The target was a peptidoglycan DD-metalloendopeptidase family protein from Corynebacterium, possibly a single domain of it.

Target sequence: MSEESASTDFPGNYVDPGTRSASPSPVLQGFAPPEQDWLPGHRGVDLDIAIGAPIAAAGSGTVHFAGTVAGTPTISINHDGSLRTTYQPVFARVSAGDHVIAGEIIGTLAPPINGEPGLHWGARTGPKTYINPLDLLDEVIIRLKPWD

Starting minibinder sequence: EKKREELREKYLYLKEQIIDLMNNFTEFYIDNRDILNSPENQKLFKKYVKLVAEFRKARNKPPSEEIIKKFEKIAEEMKKIFKKLMQ

All structures and changes in binding described here were predicted, not measured.

With Y29A/I30L/R59K, predicted binding suffered badly. In the binder's first helix, Tyr29 had rested against the target's Val69, which alanine hardly reached. Leu30 kept the target's Phe65, exchanged Ser76 for Val69 and made a backbone hydrogen bond to His64, while Lys59 preserved the arginine's contacts. The binder's Glu27 lost its hydrogen bond to the target's Thr86. Reduced cover over the hydrophobic Phe65 and Val69 patch may have been costly, as the binder's Arg33 also left Phe65.

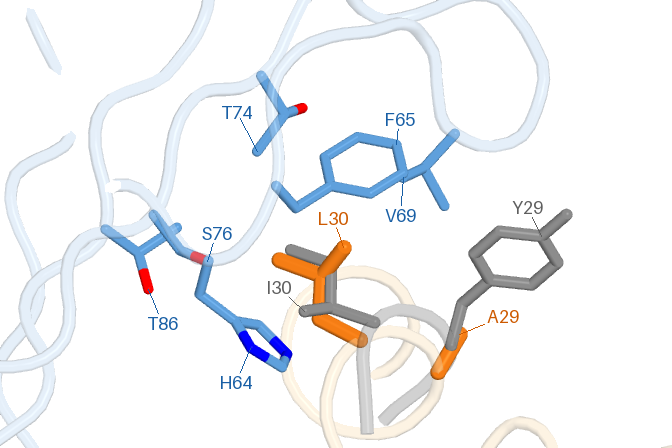
I30L and Y29A near the target's His64, Phe65 and Val69, with old side chains gray, new ones orange and target residues blue. Throughout, dashed lines are the polar contacts of just the one model drawn; the description keeps to bonds found in a majority of the models.

V52F/R59W/F82W in the binder was expected to lower affinity for the target. In the third helix, Phe52 reached the target's Ala70 more fully than valine had, and Trp59 traded the arginine's hold on the target's Ile113 and Asn114 for packing and a hydrogen bond at Gly115. In the fourth helix, Trp82 stayed on the target's Trp38 and bonded to the Asp37 backbone. These gains apparently failed to offset the losses, which again included the bond from binder Glu27 to target Thr86.

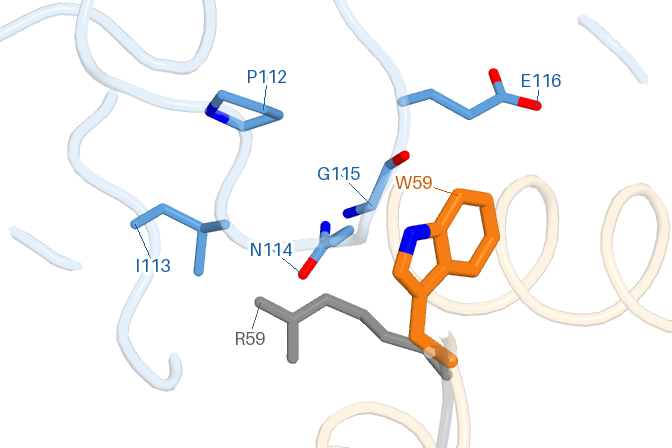
R59W beside the target's Ile113, Asn114 and Gly115.

Carrying I19A/T26V/I30V, the binder formed a stronger predicted interaction than the starting design, and this mutant became the parent sequence. All three substitutions lay in the first helix. Ala19 still met the target's Asn114 and Glu116. Val26, shaped like threonine but nonpolar, added the target's Thr72 to Val69, Thr74 and Gln88. Val30 kept the target's Phe65 and Ser76 and gained a backbone hydrogen bond to His64. The binder's Asn23 picked up bonds to the target's Gln88 and Asn114, although binder Arg56 lost its hydrogen bonds. Compact side chains may have seated the helix better against the target's strands.

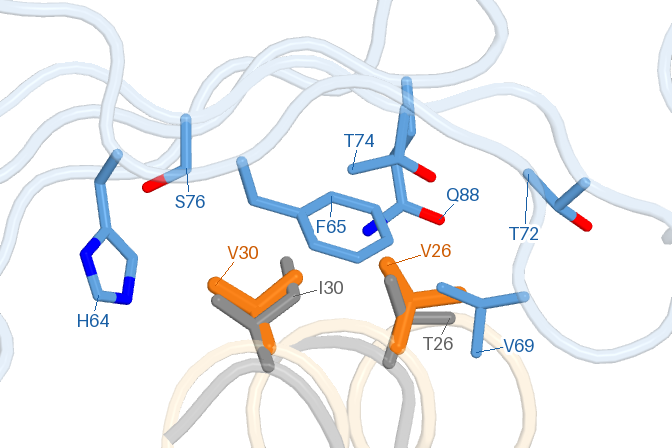
I30V and T26V against the target's Phe65, Val69, Thr72, Thr74 and Gln88.

The F25L/R33F/K83I mutant, built from the new parent sequence, was modelled as neither stronger nor weaker, and was not kept. Leu25 gave up the target's Val69 and Phe33 gave up its Phe65, while Ile83 lay against its Trp38 as lysine had. The lost contacts seemed dispensable, or were balanced by small shifts along the first helix.

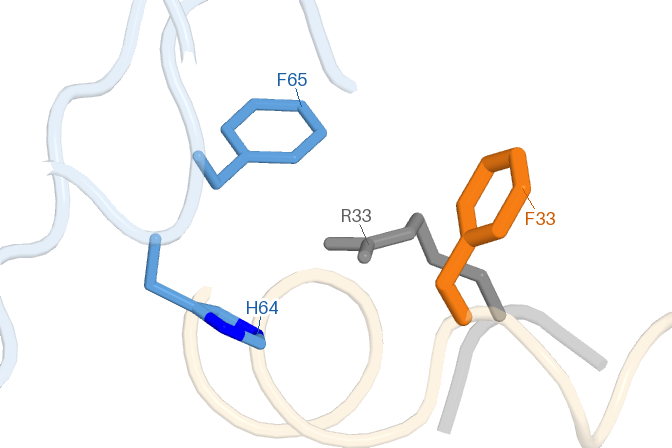
R33F near the target's His64 and Phe65.

In the computation, E27Q/Y29K/K83R appeared to compromise binding severely. Gln27 still touched the target's Thr86 and Arg124, but without the glutamate's hydrogen bond and salt bridge. Lys29 kept the target's Val69 but lost Phe65, and Arg83 remained on its Trp38. The causes could not be separated, though this was another poor mutant lacking the binder's Tyr29, whose ring suits a hydrophobic surface better than a charged chain does.

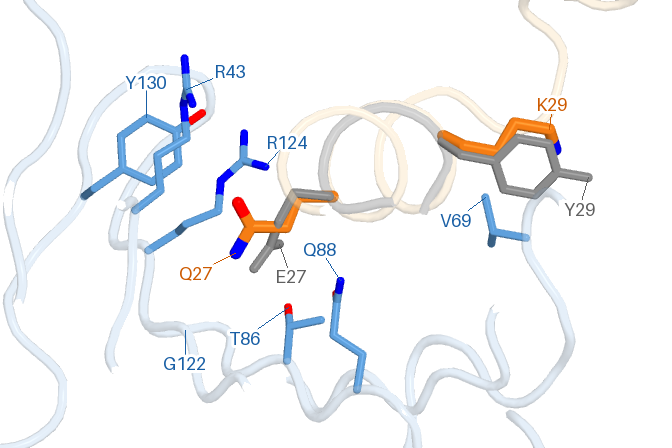
E27Q and Y29K with the target's Val69, Thr86, Arg124 and Tyr130.

For the E27I/F55Y mutant, binding probably improved, and it became the parent sequence. Ile27 abandoned the glutamate's bonds to the target's Thr86 and Arg124 and retained only the packing on Tyr130. Tyr55 merely grazed the target's Asn114, where phenylalanine had packed. The binder's Asp20 and Asn24 gained hydrogen bonds to the target's Gly41 backbone, while Asn23 and Asn24 lost others. The salt bridge was therefore not essential, which cast doubt on it as the cause of the preceding drop. Sparing a carboxylate the cost of shedding water may have helped, but neither substitution was tested alone.

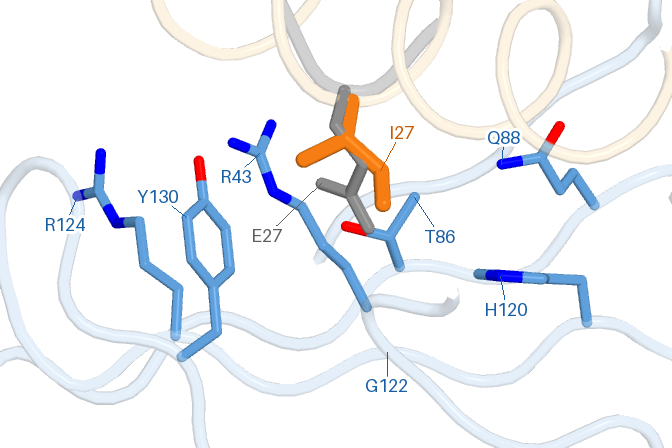
E27I among the target's Thr86, Arg124 and Tyr130.

With N23T/R59M, predicted binding was essentially unaffected, and the parent sequence stayed. Thr23, also small and polar, reproduced the asparagine's contacts with the target's Gln88, His120 and Asn114. Met59 kept the target's Gly115 but left Asn114, and the binder's Arg56 gained a bond to the Ile113 backbone in the same target loop.

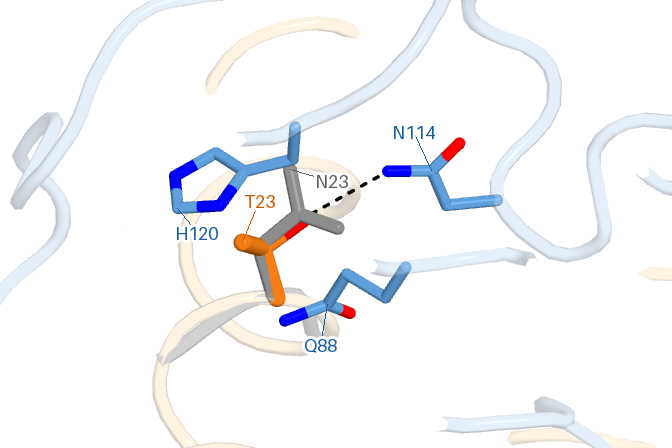
N23T beside the target's Gln88, Asn114 and His120.

Q17D/R59M was expected to leave affinity intact, and was not carried forward. Asp17, in the first helix, lay against the target's Pro40 just as glutamine had. Met59 again touched only the target's Gly115, suggesting that this binder position did not need a positive charge.

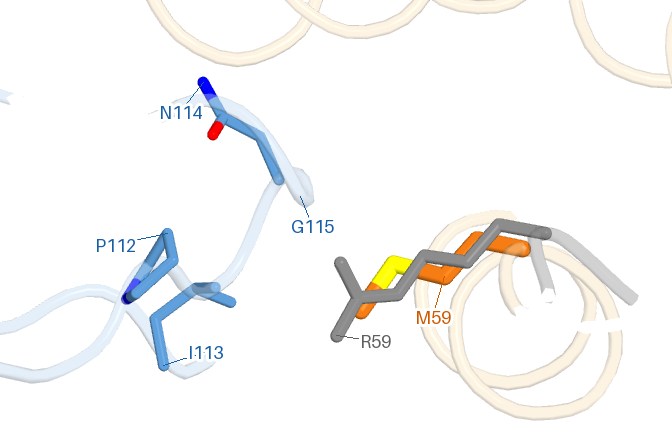
R59M beside the target's Ile113, Asn114 and Gly115.

Carrying N23T/F45H/R59M, the binder formed a modelled interaction that roughly matched that of the parent sequence, which was retained. Thr23 held the target's Gln88 and His120 but this time missed the bond to Asn114, whereas Met59 kept both Asn114 and Gly115. Phe45 had only brushed the target's Ala70; His45 made no lasting contact, and the binder's Val49 also left Ala70. That edge of the interface seemed to contribute little.

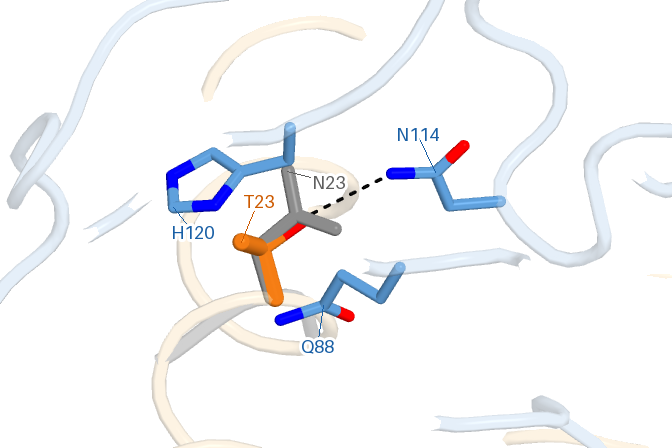
N23T with the target's Gln88, Asn114 and His120.

The V30Y/D31W mutant was predicted to be by far the weaker binder next to the parent sequence. It could not be placed reliably on the target, so its contacts were unknown. Val30 had sat against the target's Phe65, and Asp31 had formed salt bridges with its Arg84 and Arg124. Two large rings plausibly crowded this end of the helix while removing a complementary negative charge.

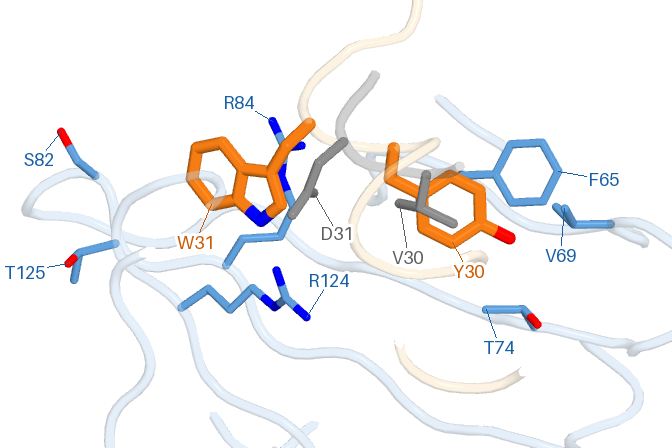
V30Y and D31W near the target's Phe65, Arg84 and Arg124.

In the model, F25M/V30Y/R59Y appeared to compromise binding. Tyr30 reached the target's His64, Phe65, Ser76 and Thr86, hydrogen bonding to the last, but lost the valine's backbone bond to His64. Met25 left the target's Val69, and Tyr59 left Asn114 while bonding to the Gly115 backbone. The binder's Ile27 and Tyr29 also came away from the target's Tyr130 and Phe65, respectively. The ring at position 30 may have won its contacts by displacing its neighbours.

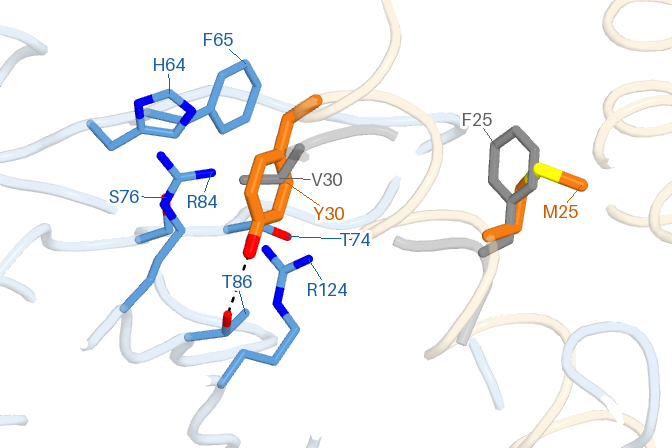
V30Y and F25M with the target's His64, Phe65, Ser76 and Thr86.

For the Q17D/R33L mutant, binding probably persisted unchanged, and the parent sequence stood. Asp17 again met the target's Pro40, and Leu33, in the second helix, took over the arginine's packing on the target's Phe65. That contact apparently required no charge.

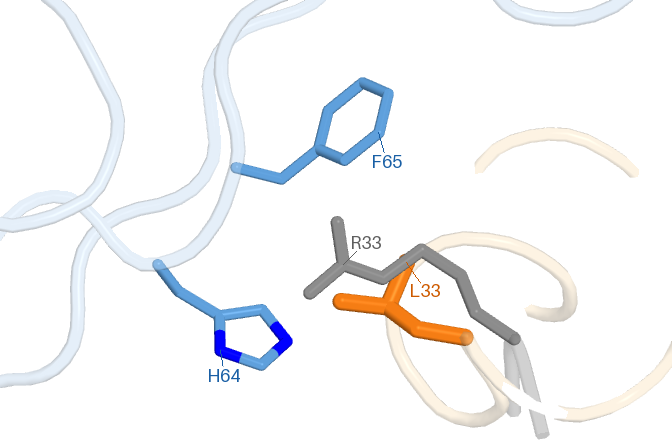
R33L near the target's His64 and Phe65.

With V26F/F82I, predicted binding suffered greatly, and no dependable bound structure emerged. Val26 had been nestled among the target's Val69, Thr72, Thr74 and Gln88, a site probably too tight for a phenyl ring. Replacing Phe82, which had lain on the target's Trp38, with a branched aliphatic residue could also have contributed.

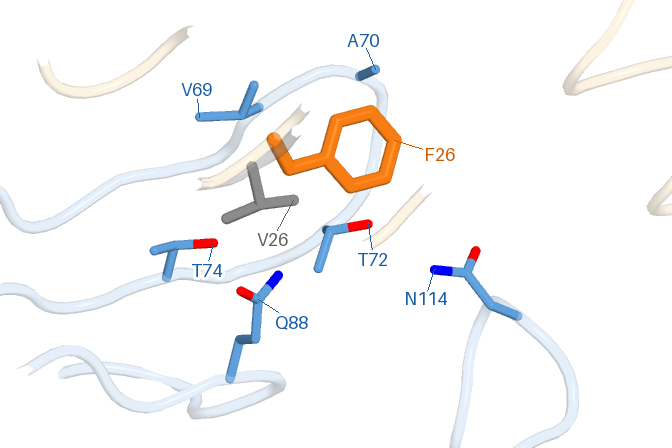
V26F among the target's Val69, Thr72, Thr74 and Gln88.

I68V/F82M was expected to leave affinity about where it was, and was not adopted. Neither isoleucine nor valine at binder position 68 made sustained contact with the target. Met82 packed against the target's Trp38 as phenylalanine had, so a flexible hydrophobic chain seemed able to replace the ring.

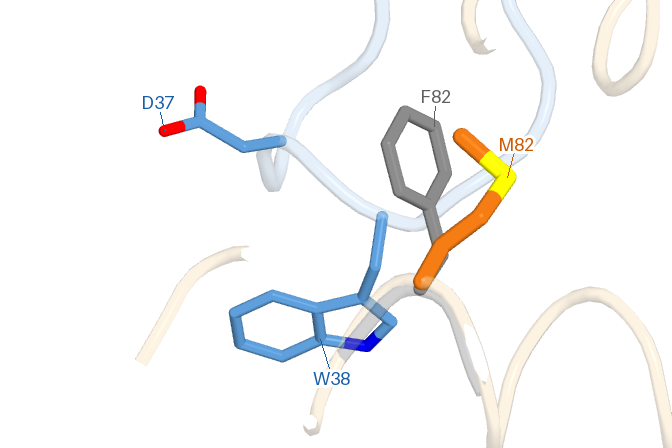
F82M beside the target's Asp37 and Trp38.

Carrying L21I/V26H/Y55S, the binder formed a much weaker predicted interaction than the parent sequence, with its placement left uncertain. Leu21 had covered the target's Leu39 and Pro40, while Tyr55 had made only glancing contact with its Asn114. His26 put a polar ring where valine had fitted, making crowding a plausible cause again, though the other substitutions could not be excluded.

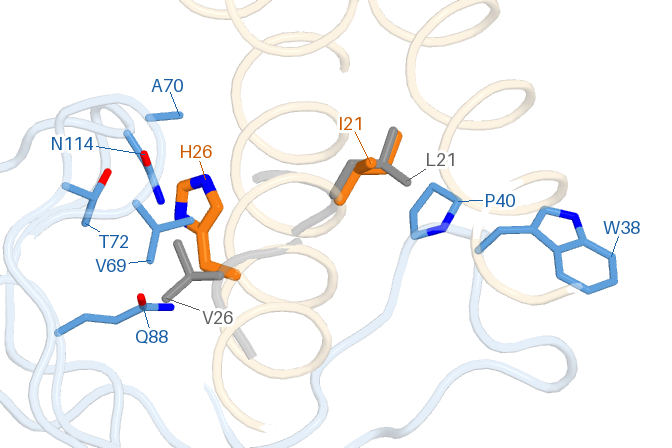
V26H and L21I with the target's Pro40, Val69, Thr72 and Gln88.

The L21M/V30K mutant was computed to be much the weaker binder, and likewise lacked a trustworthy position on the target. Methionine was a fairly mild replacement for the leucine on the target's Leu39 and Pro40. Lysine, however, brought a long, charged chain to the valine's place beside the target's Phe65, and was the likelier problem.

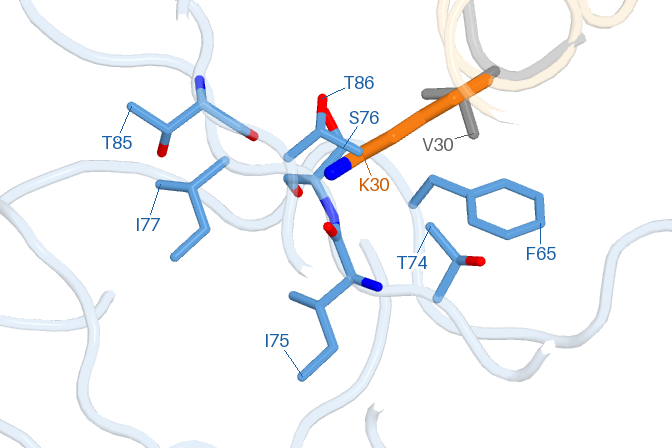
V30K, with the mutant laid onto the parent's pose, near the target's Phe65, Thr74, Ser76 and Thr86.

The best design overall was the parent sequence carrying I19A/T26V/E27I/I30V/F55Y. It was predicted to bind far better than the starting design, through a confidently modelled interface.

Final sequence: EKKREELREKYLYLKEQIADLMNNFVIFYVDNRDILNSPENQKLFKKYVKLVAEYRKARNKPPSEEIIKKFEKIAEEMKKIFKKLMQ

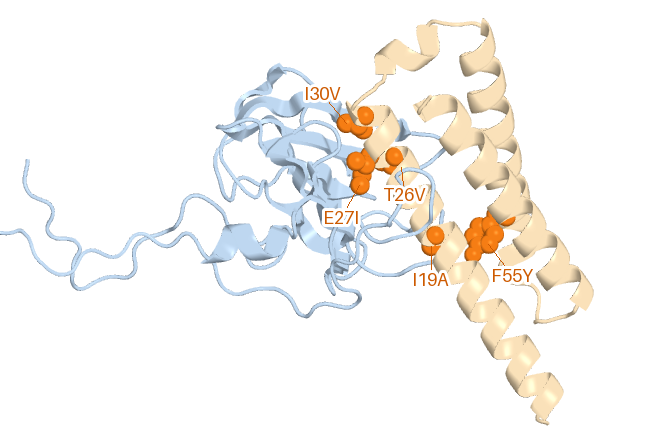
The whole final complex, with the target pale blue, the binder pale orange and side chains that differ from the start as orange spheres.

The predictions favored an interface carried by the binder's first helix, with compact nonpolar residues facing the target's strands: Val26 against the target's Val69, Thr72, Thr74 and Gln88, and Val30 against its Phe65. Around these, they favored binder Tyr29 over the target's Phe65 and Val69, Ile27 on its Tyr130, and an acidic Asp31 facing its Arg84 and Arg124. Small polar residues suited binder position 23, beside the target's Gln88 and His120, while binder Asp20 and Asn24 bonded to the target's Gly41 backbone. On the neighbouring target loop, binder Leu21 covered Leu39 and Pro40, and phenylalanine or methionine at position 82 served for Trp38. Binder positions 17, 33 and 83 tolerated change, as did 59 with methionine.

The predictions argued against rings at binder positions 26 and 30, lysine at 30, and removal of Tyr29. Mutants with aromatics at 59 or replacements for Leu21 or Asp31 also fared poorly. Because substitutions always came in groups, these preferences were inferred from patterns, and a close fit appeared to matter more than extra contacts.